The starting design is an antibody Fv whose heavy chain (HC) and light chain (LC) sit against the strands and neighbouring loops of a T9SS type A sorting domain-containing protein from an Aerophobetes bacterium.

Target: MRADLKVGLPAVAPALESLIVYPNPFKAAAGHSYITFEALTKEVTIRIFTLSGELVRKVELPFQYSWNWDLKNEQGEDVARGIYLYLVTNEAGEMRRGKIAVL

Starting design: VH: QVQLQQPGSELVRPGASVKLSCKASGYTITNDFMHWVKQRPGQGLEWIGNILDGFGFINYNEKFKRKATLTVDTSSNTAYMELSSLTSEDSAVYFCTVNSGKYWGQGTSVTVSS VL: DVVMTQTPLSLPVSLGDQASISCRSSQSLLSSDGNNYLHWYLQKPGQSPKLLIYKASNRASGVPDRFSGSGSGTDFTLKISRVEAEDLGVYFCSQDLRDLYTFGGGTKLEIK

Folding the sequences together gives this model.
């Protein structure tokens, strides 16, 4: 085994089944600064939508274990309080989706 | 190995409707937006709309909002586009495509003829 | 409403020439993730478009090294270092920044 595996610094996850998204709910009043998408595989796309289907944020990540959403839309503006939908997909054809509450 | 399978041609009468299919293999259709594109002979590419079935999101180019209806049948892994009130201006090749155009169907040639 | 403008509309070449095609967008295609959501395709007569370059500068699988893409923001270029007969056809650029596609008008690469 390589030394990086002993240190616990993962290269990427083998499958999206381990994906976790936190904190949920996001609470700025509790000092939360971002929402983390963790245990990503290689070649992922993350999309965040409003409930009405408007795209808020899209990122394509070739090789990255985690990504932090700073609660900003593509224009760099803070998103409104509410429920958001996420979709995480990869080139292997895997998918995970869910909801995020922003308080 | 991803394939998007479309029928080769459709001959239809003016005023009728046609439902075009795009069957995916090696790719789960609910995992991405499925896009539809129109190309008239000798012309460029024109985006019609897309569908993301898992959330029920459908987006249309305003030009096609009253012309096209996009649906998905998850059980058969097939996307559909219905074109209504056909005129000669609807005679074109229609493509389905996914993944930023990494995969394209071969296109269906629709001919609207009286 | 992102408008894509391609130039030239027609590009006559001799085999072995270098070719250069320009694509301009009415809005920046550079996303907060650092990617430019601009793609290049080749369409041969009677065929569907084939992806050549994705996200401005990345060659798709199986695309020869003579194809290269460059640019950022609103101005993008596709270059072919030595045109071969198989490269003839119509080239399109596209954007999908917000998953709402628009295409350039196309550039026909043809023999002088």
């Amino acid at each position: 085994m390589r030394a990086d595996l002993k240190v616990g610094l993962p290269a990427v996850a083998p499958a999206l089944e381990s994906l976790i998204v936190y904190p949920n709910p996001f609470k700025a009043a509790a000092g939360h600064s971002y929402i983390t998408f963790e245990a990503l595989t290689k070649e992922v796309t993350i999309r965040i939508f409003t409930l009405s289907g408007e795209l808020v944020r899209k990122v394509e990540l070739p090789f990255q274990y985690s990504w932090n959403w700073d609660l900003k839309n593509e224009q760099g503006e803070d998103v409104a309080r509410g429920i958001y939908l996420y979709l995480v997909t990869n080139e292997a054809g895997e998918m995970r989706r869910g909801k995020i509450a922003v308080l | 190995q991803v394939q998007l399978q479309q029928p080769g041609s459709e001959l239809v009468r003016p005023g009728a409707s046609v439902k075009l299919s795009c069957k995916a293999s090696g790719y789960t259709i609910t995992n991405d937006f499925m896009h539809w594109v129109k190309q008239r002979p000798g012309q460029g590419l024109e985006w019609i709309g897309n569908i993301l079935d898992g959330f029920g999101f459908i987006n249309y180019n305003e030009k096609f909002k009253r012309k096209a209806t996009l649906t998905v049948d998850t059980s058969s892994n097939t996307a559909y586009m219905e074109l209504s009130s056909l005129t000669s201006e609807d005679s074109a090749v229609y493509f389905c495509t996914v993944n930023s155009g990494k995969y394209w169907g071969q296109g269906t040639s629709v001919t609207v003829s009286s | 409403d992102v408008v894509m403008t391609q130039t030239p509309l027609s590009l006559p070449v001799s085999l072995g020439d270098q070719a250069s095609i320009s694509c301009r967008s009415s809005q920046s295609l550079l996303s907060s993730d650092g990617n430019n959501y601009l793609h290049w395709y080749l369409q041969k007569p009677g065929q569907s478009p084939k992806l050549l370059i994705y996200k401005a500068s990345n060659r798709a699988s199986g695309v020869p090294d003579r194809f290269s893409g460059s640019g950022s923001g609103t101005d993008f270029t596709l270059k072919i270092s030595r045109v071969e007969a198989e490269d003839l056809g119509v080239y399109f650029c596209s954007q999908d920044l917000r998953d709402l596609y628009t295409f350039g008008g196309g550039t026909k690469l043809e023999i002088k």

Binder residues are marked HC or LC and numbered sequentially along each chain; unmarked residues are the target's. The HC lays aromatic side chains over F49, L85 and L87, while the LC makes mostly polar contacts around K58, E60 and E74. All structures and effects on binding here are computed, not measured. Each trial is compared with the template, the best design so far.

## Trial 1

The substitutions are F to Y at HC position 33 and D to F at LC position 33. HC F33 rests on R47 and F49, while LC D33 touches V59 and hydrogen-bonds to the E60 backbone. Do they help or harm binding?

Prediction: They harm it. HC Y33 keeps the same partners and LC F33 lies against V59 and L61, but LC positions 33, 35 and 37 lose their bonds to the E60 backbone. That may be the cost, though neither substitution is tested alone.

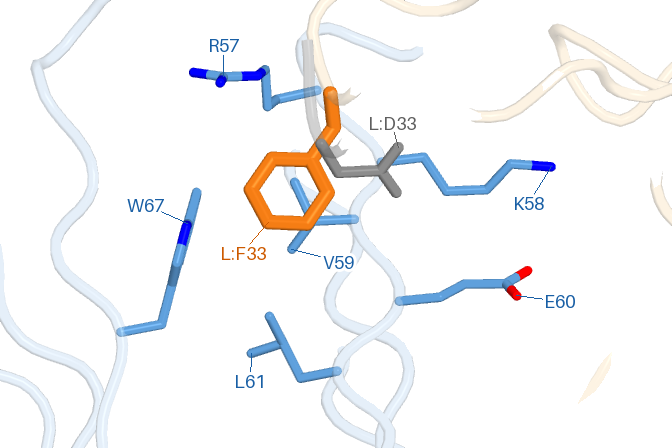
D to F at LC position 33 near V59, E60 and L61, with the old side chain gray, the new one orange and target residues blue. In every panel, a dashed line is a polar contact in that particular model; the description keeps to bonds found in a majority of the models.

## Trial 2

F becomes L at HC position 55, and D becomes G at LC position 99. HC F55 covers F49, L85, Y86, L87 and R97; LC D99 forms salt bridges with R47 and K58. Which way does binding move?

Prediction: Sharply downward. No reliable pose emerges, so the cause could be the lost ring, the lost charge or both.

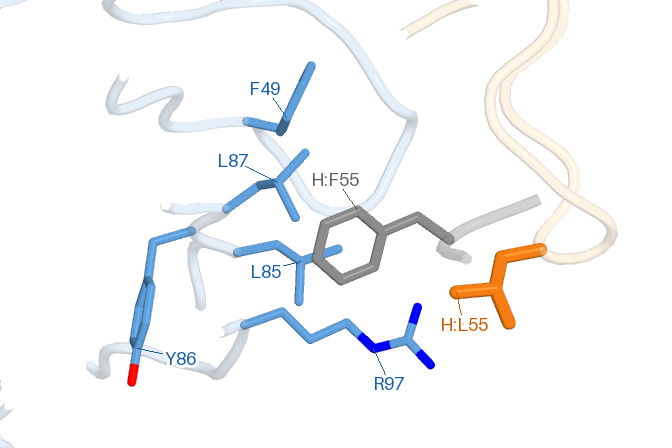
F to L at HC position 55, overlaid on the template's pose near F49, L85, L87 and R97.

## Trial 3

D becomes W at HC position 32, in CDR-H1, where the aspartate only grazes R47. Is this affinity-enhancing, affinity-reducing or affinity-neutral?

Prediction: Strongly affinity-enhancing, and HC W32 joins the template. It lies against T89, E91 and G93. Elsewhere, LC R98 gains a hydrogen bond to the target's L55 backbone and HC L52 leaves F49. The large indole probably buries surface that the short aspartate leaves unused.

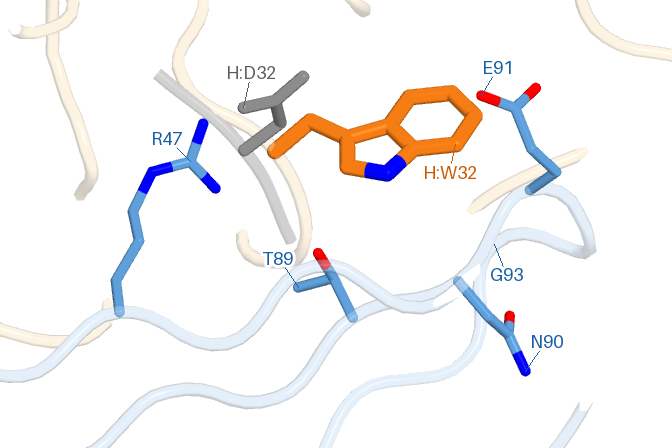
D to W at HC position 32, with R47, T89, E91 and G93.

## Trial 4

F becomes Y at HC position 57, and D becomes S at LC position 96. HC F57 sits on F49, G53 and L85; LC D96 makes a backbone hydrogen bond with K58. Is this bad news for binding?

Prediction: Yes, binding suffers badly. The complex has no dependable arrangement to inspect. A hydroxyl may fit poorly on this greasy patch, but the LC substitution could equally be responsible.

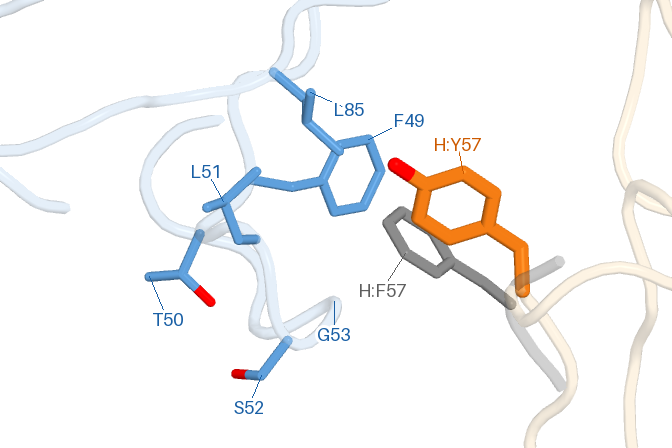
F to Y at HC position 57, overlaid on the template's pose near F49, G53 and L85.

## Trial 5

This trial changes N to S at HC position 31, F to E at HC position 57 and K to F at LC position 55. HC N31 touches M95 and bonds to the G93 backbone, HC F57 covers F49, G53 and L85, and LC K55 pairs with E60. Do these help or harm?

Prediction: They harm binding greatly, leaving its geometry uncertain. Placing a charge on a hydrophobic patch and removing a salt bridge are both plausible causes.

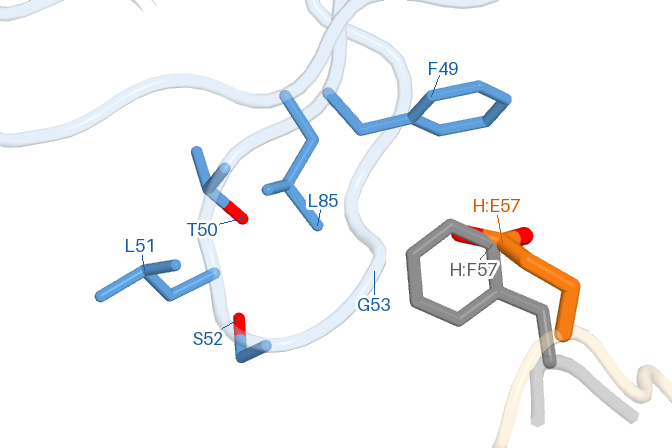
F to E at HC position 57, overlaid on the template's pose near F49, G53 and L85.

## Trial 6

G becomes S at HC position 54, F becomes L at HC position 57, and D becomes S at LC position 99. The old residues provide, respectively, a backbone bond to R97, contact with F49, G53 and L85, and salt bridges to R47 and K58. Where does this push binding?

Prediction: Far downward, with no trustworthy pose. As in trial 2, the LC D99 charge is gone, which makes it a suspect without isolating it.

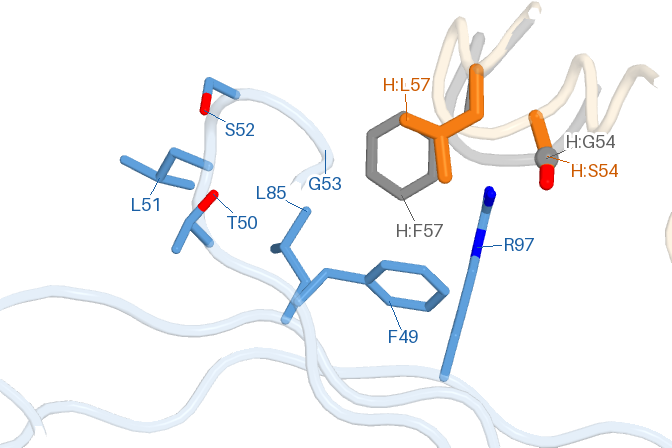
G to S at HC position 54 and F to L at HC position 57, overlaid on the template's pose near F49, L85 and R97.

## Trial 7

F becomes S at HC position 33, F becomes Y at HC position 55, and D becomes K at LC position 99. HC F33 meets R47 and F49, HC F55 spans L85 to L87 and R97, and LC D99 pairs with R47 and K58. Does affinity rise, fall or hold?

Prediction: It falls steeply. The binder finds no convincing placement. Lysine may be repelled by R47 and K58, although both aromatic substitutions could contribute.

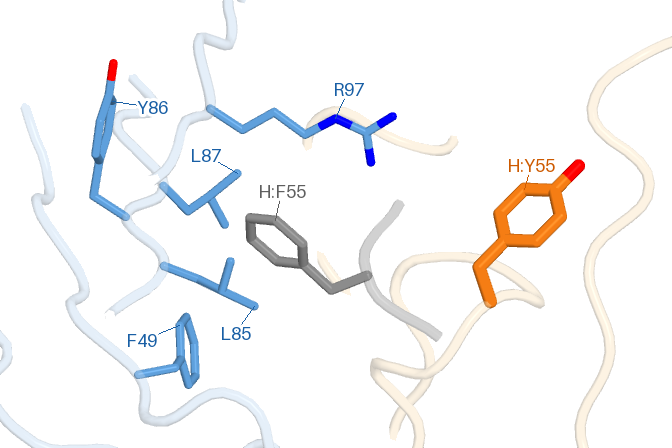
F to Y at HC position 55, overlaid on the template's pose near L85, L87 and R97.

## Trial 8

F becomes L at HC position 55, and R becomes M at LC position 98. HC F55 lies over L85 to L87 and R97; LC R98 touches the target's L55 and bonds to its backbone. Is binding in trouble?

Prediction: No, the news is about neutral, and the template stays. HC L55 has no lasting contact, while LC M98 touches the target's L55 and E74. HC D53 pairs with R97, and HC W32 bonds to the N90 backbone. These gains may offset the losses, and they make LC D99 a likelier explanation for trial 2, though the template differs.

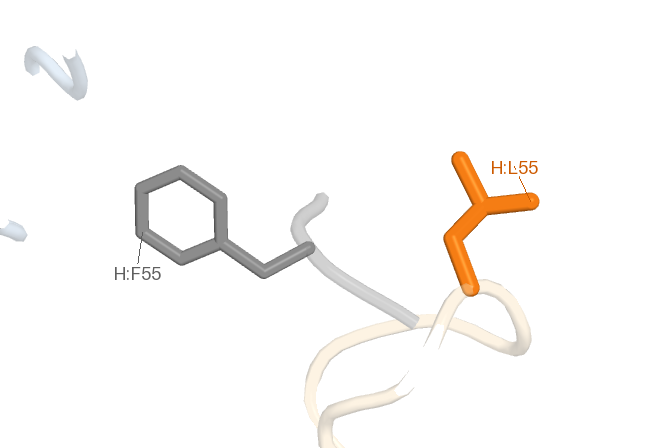
F to L at HC position 55, with the old binder overlaid on the new pose and no target residue near enough to draw.

## Trial 9

F becomes W at HC position 55, and S becomes H at LC position 32. HC F55 contacts L85 to L87 and R97, and LC S32 hydrogen-bonds to R57 and E74. Is that a help or a harm?

Prediction: A harm. HC W55 keeps L85, Y86 and R97 but misses L87. LC H32 touches E74 and bonds to its backbone, but loses R57. Either larger side chain may fit less well.

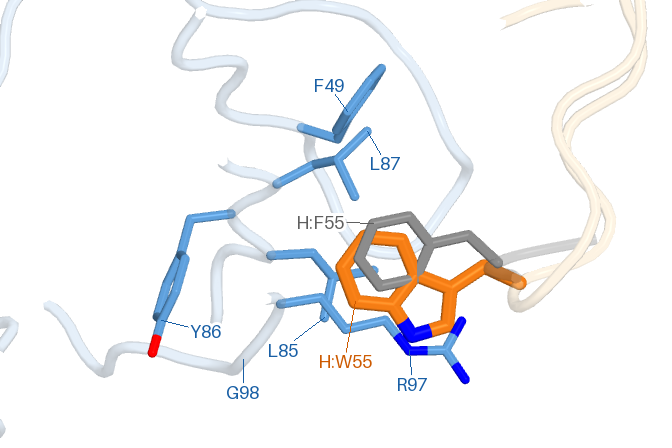
F to W at HC position 55, with L85, Y86, L87 and R97.

## Trial 10

The substitutions are F to I at HC position 55, N to D at HC position 99 and Y to W at LC position 37. HC F55 covers L85 to L87 and R97, HC N99 hydrogen-bonds to E91, and LC Y37 rests on K58 and E60. In which direction does binding go?

Prediction: A long way down. LC W37 keeps the same partners, but HC I55 makes no stable contact and HC D99 puts a negative charge beside E91. Since trial 8 tolerates losing the HC position 55 contacts, repulsion is a reasonable suspect.

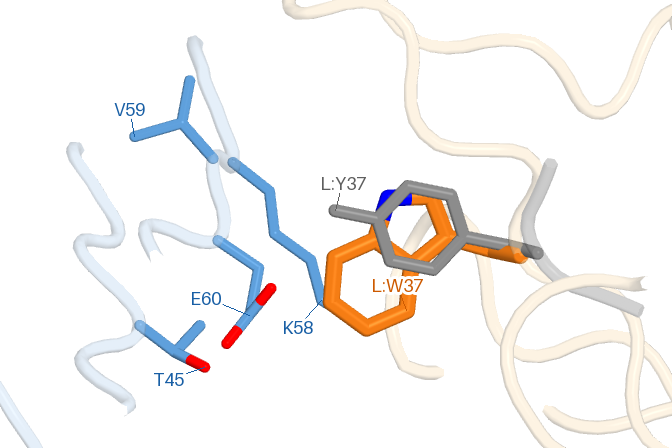
Y to W at LC position 37, with K58, V59 and E60.

## Trial 11

D becomes S at LC position 33, in CDR-L1. The aspartate touches V59 and hydrogen-bonds to the E60 backbone. Does this enhance affinity, reduce it or leave it alone?

Prediction: It reduces affinity greatly. LC S33 still touches V59, but neither it nor LC N35 bonds to the E60 backbone, and LC S31 loses E74. The carboxylate probably anchors this loop to the target's strand, which also fits trial 1.

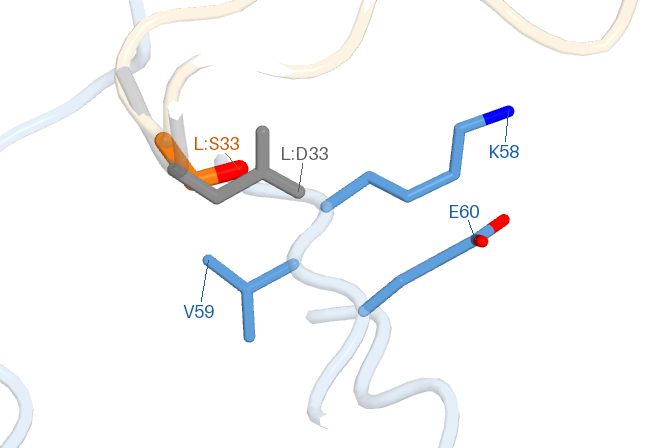
D to S at LC position 33, with K58, V59 and E60.

## Trial 12

F becomes L at HC position 33, where the ring lies against R47 and F49. Is this bad news?

Prediction: Yes, binding weakens. HC L33 only brushes R47, and HC F55 slips off L85 and Y86. New contacts, including a salt bridge from HC D53 to R97, do not make up the difference. A flat ring seems to suit the arginine and phenylalanine better than a branched chain does.

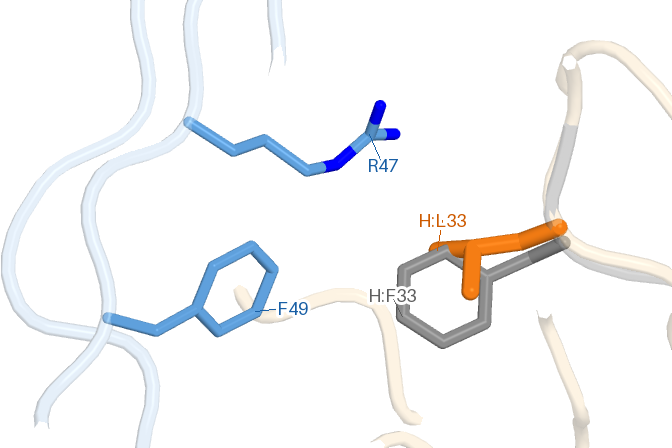
F to L at HC position 33, with R47 and F49.

## Trial 13

At HC positions 34, 57 and 100, M becomes L, F becomes I and S becomes K. HC F57 covers F49, G53 and L85; the other two have no regular contact with the target. Do these help or harm?

Prediction: They help, and all three enter the template. HC K100 forms a salt bridge with E60, HC I57 keeps F49 and G53, and HC L34 stays off the target. The new charge pair is a plausible source of the gain, but it is not tested alone.

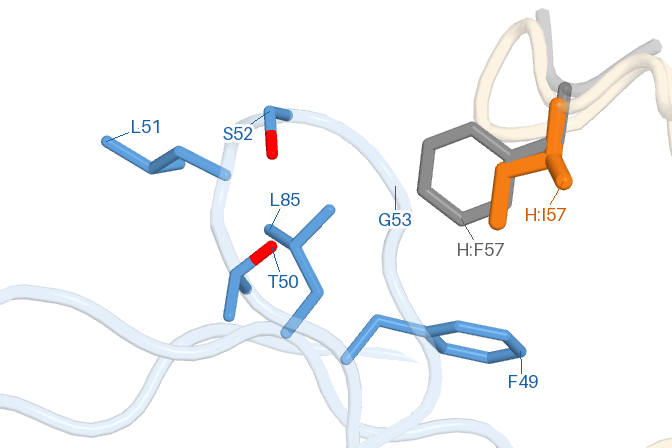
F to I at HC position 57, with F49, G53 and L85.

## Trial 14

G becomes N at HC position 54, F becomes Y at HC position 55, and D becomes S at LC position 99. HC G54 bonds through its backbone to R97, HC F55 covers F49, L85 to L87 and R97, and LC D99 pairs with R47 and K58. Which way is binding pushed?

Prediction: Steeply downward. None of the new residues keeps hold of the target, and HC I57 leaves F49 and G53. Both the hydrophobic patch and the charge pairs are disrupted, so blame cannot be assigned.

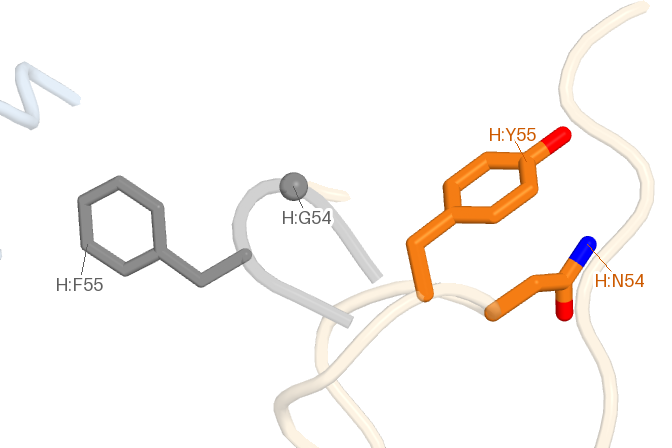
G to N at HC position 54 and F to Y at HC position 55, with the old binder overlaid on the new pose and no target residue near enough to draw.

## Trial 15

T becomes S at HC position 30, and G becomes V at HC position 54. HC T30 skims M95, and HC G54 makes a backbone hydrogen bond to R97. Is the pair affinity-enhancing, affinity-reducing or affinity-neutral?

Prediction: Affinity-enhancing, and both are kept. HC V54 retains the backbone bond and also leans on R97, while HC S30 has no persistent contact. HC N31 and HC W32 lose their bonds to the G93 and N90 backbones. Valine's added packing may outweigh this, though the two substitutions are not separated.

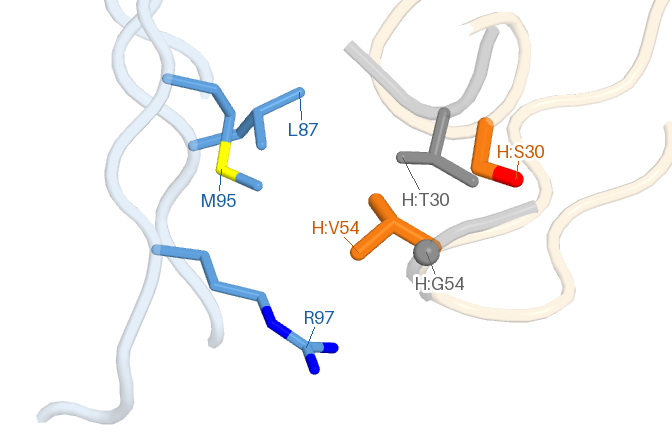
T to S at HC position 30 and G to V at HC position 54, with L87, M95 and R97.

## What this target wants

The best design comes from trial 15 and carries HC S30, W32, L34, V54, I57 and K100, with the LC unchanged. It is predicted to bind far better than the starting design, with a confidently modelled interface.

Final design: VH: QVQLQQPGSELVRPGASVKLSCKASGYTISNWFLHWVKQRPGQGLEWIGNILDVFGIINYNEKFKRKATLTVDTSSNTAYMELSSLTSEDSAVYFCTVNKGKYWGQGTSVTVSS VL: DVVMTQTPLSLPVSLGDQASISCRSSQSLLSSDGNNYLHWYLQKPGQSPKLLIYKASNRASGVPDRFSGSGSGTDFTLKISRVEAEDLGVYFCSQDLRDLYTFGGGTKLEIK

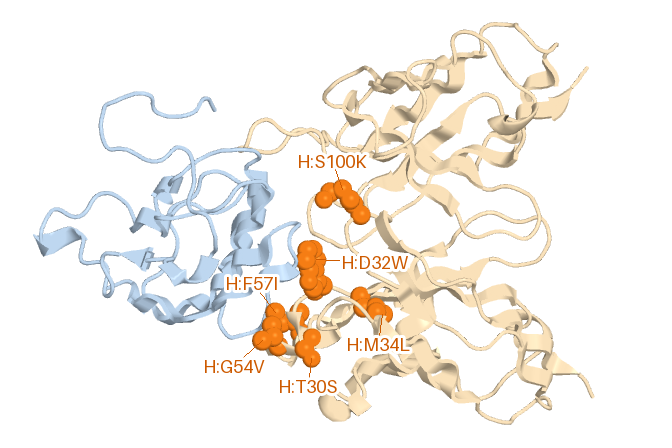
The final complex, with the target pale blue, the binder pale orange and side chains that differ from the start as orange spheres.

The predictions favor hydrophobic HC contacts surrounded by matched charges. Single substitutions give the clearest evidence: tryptophan at HC position 32 against T89 and G93, phenylalanine at HC position 33 against R47 and F49, and aspartate at LC position 33 for the E60 backbone.

Combined substitutions suggest valine at HC position 54 beside R97, isoleucine at HC position 57 on F49, and lysine at HC position 100, joining LC K55 at E60. Phenylalanine fits HC position 55, although leucine is tolerated in one combination. LC D99 is worth keeping for R47 and K58, since every variant that replaces it is predicted to bind far worse, always alongside other changes.

The predictions argue against shrinking HC F33 or replacing LC D33 and, more tentatively, against polar side chains at HC position 57, an acid beside E91, or a base facing R47 and K58.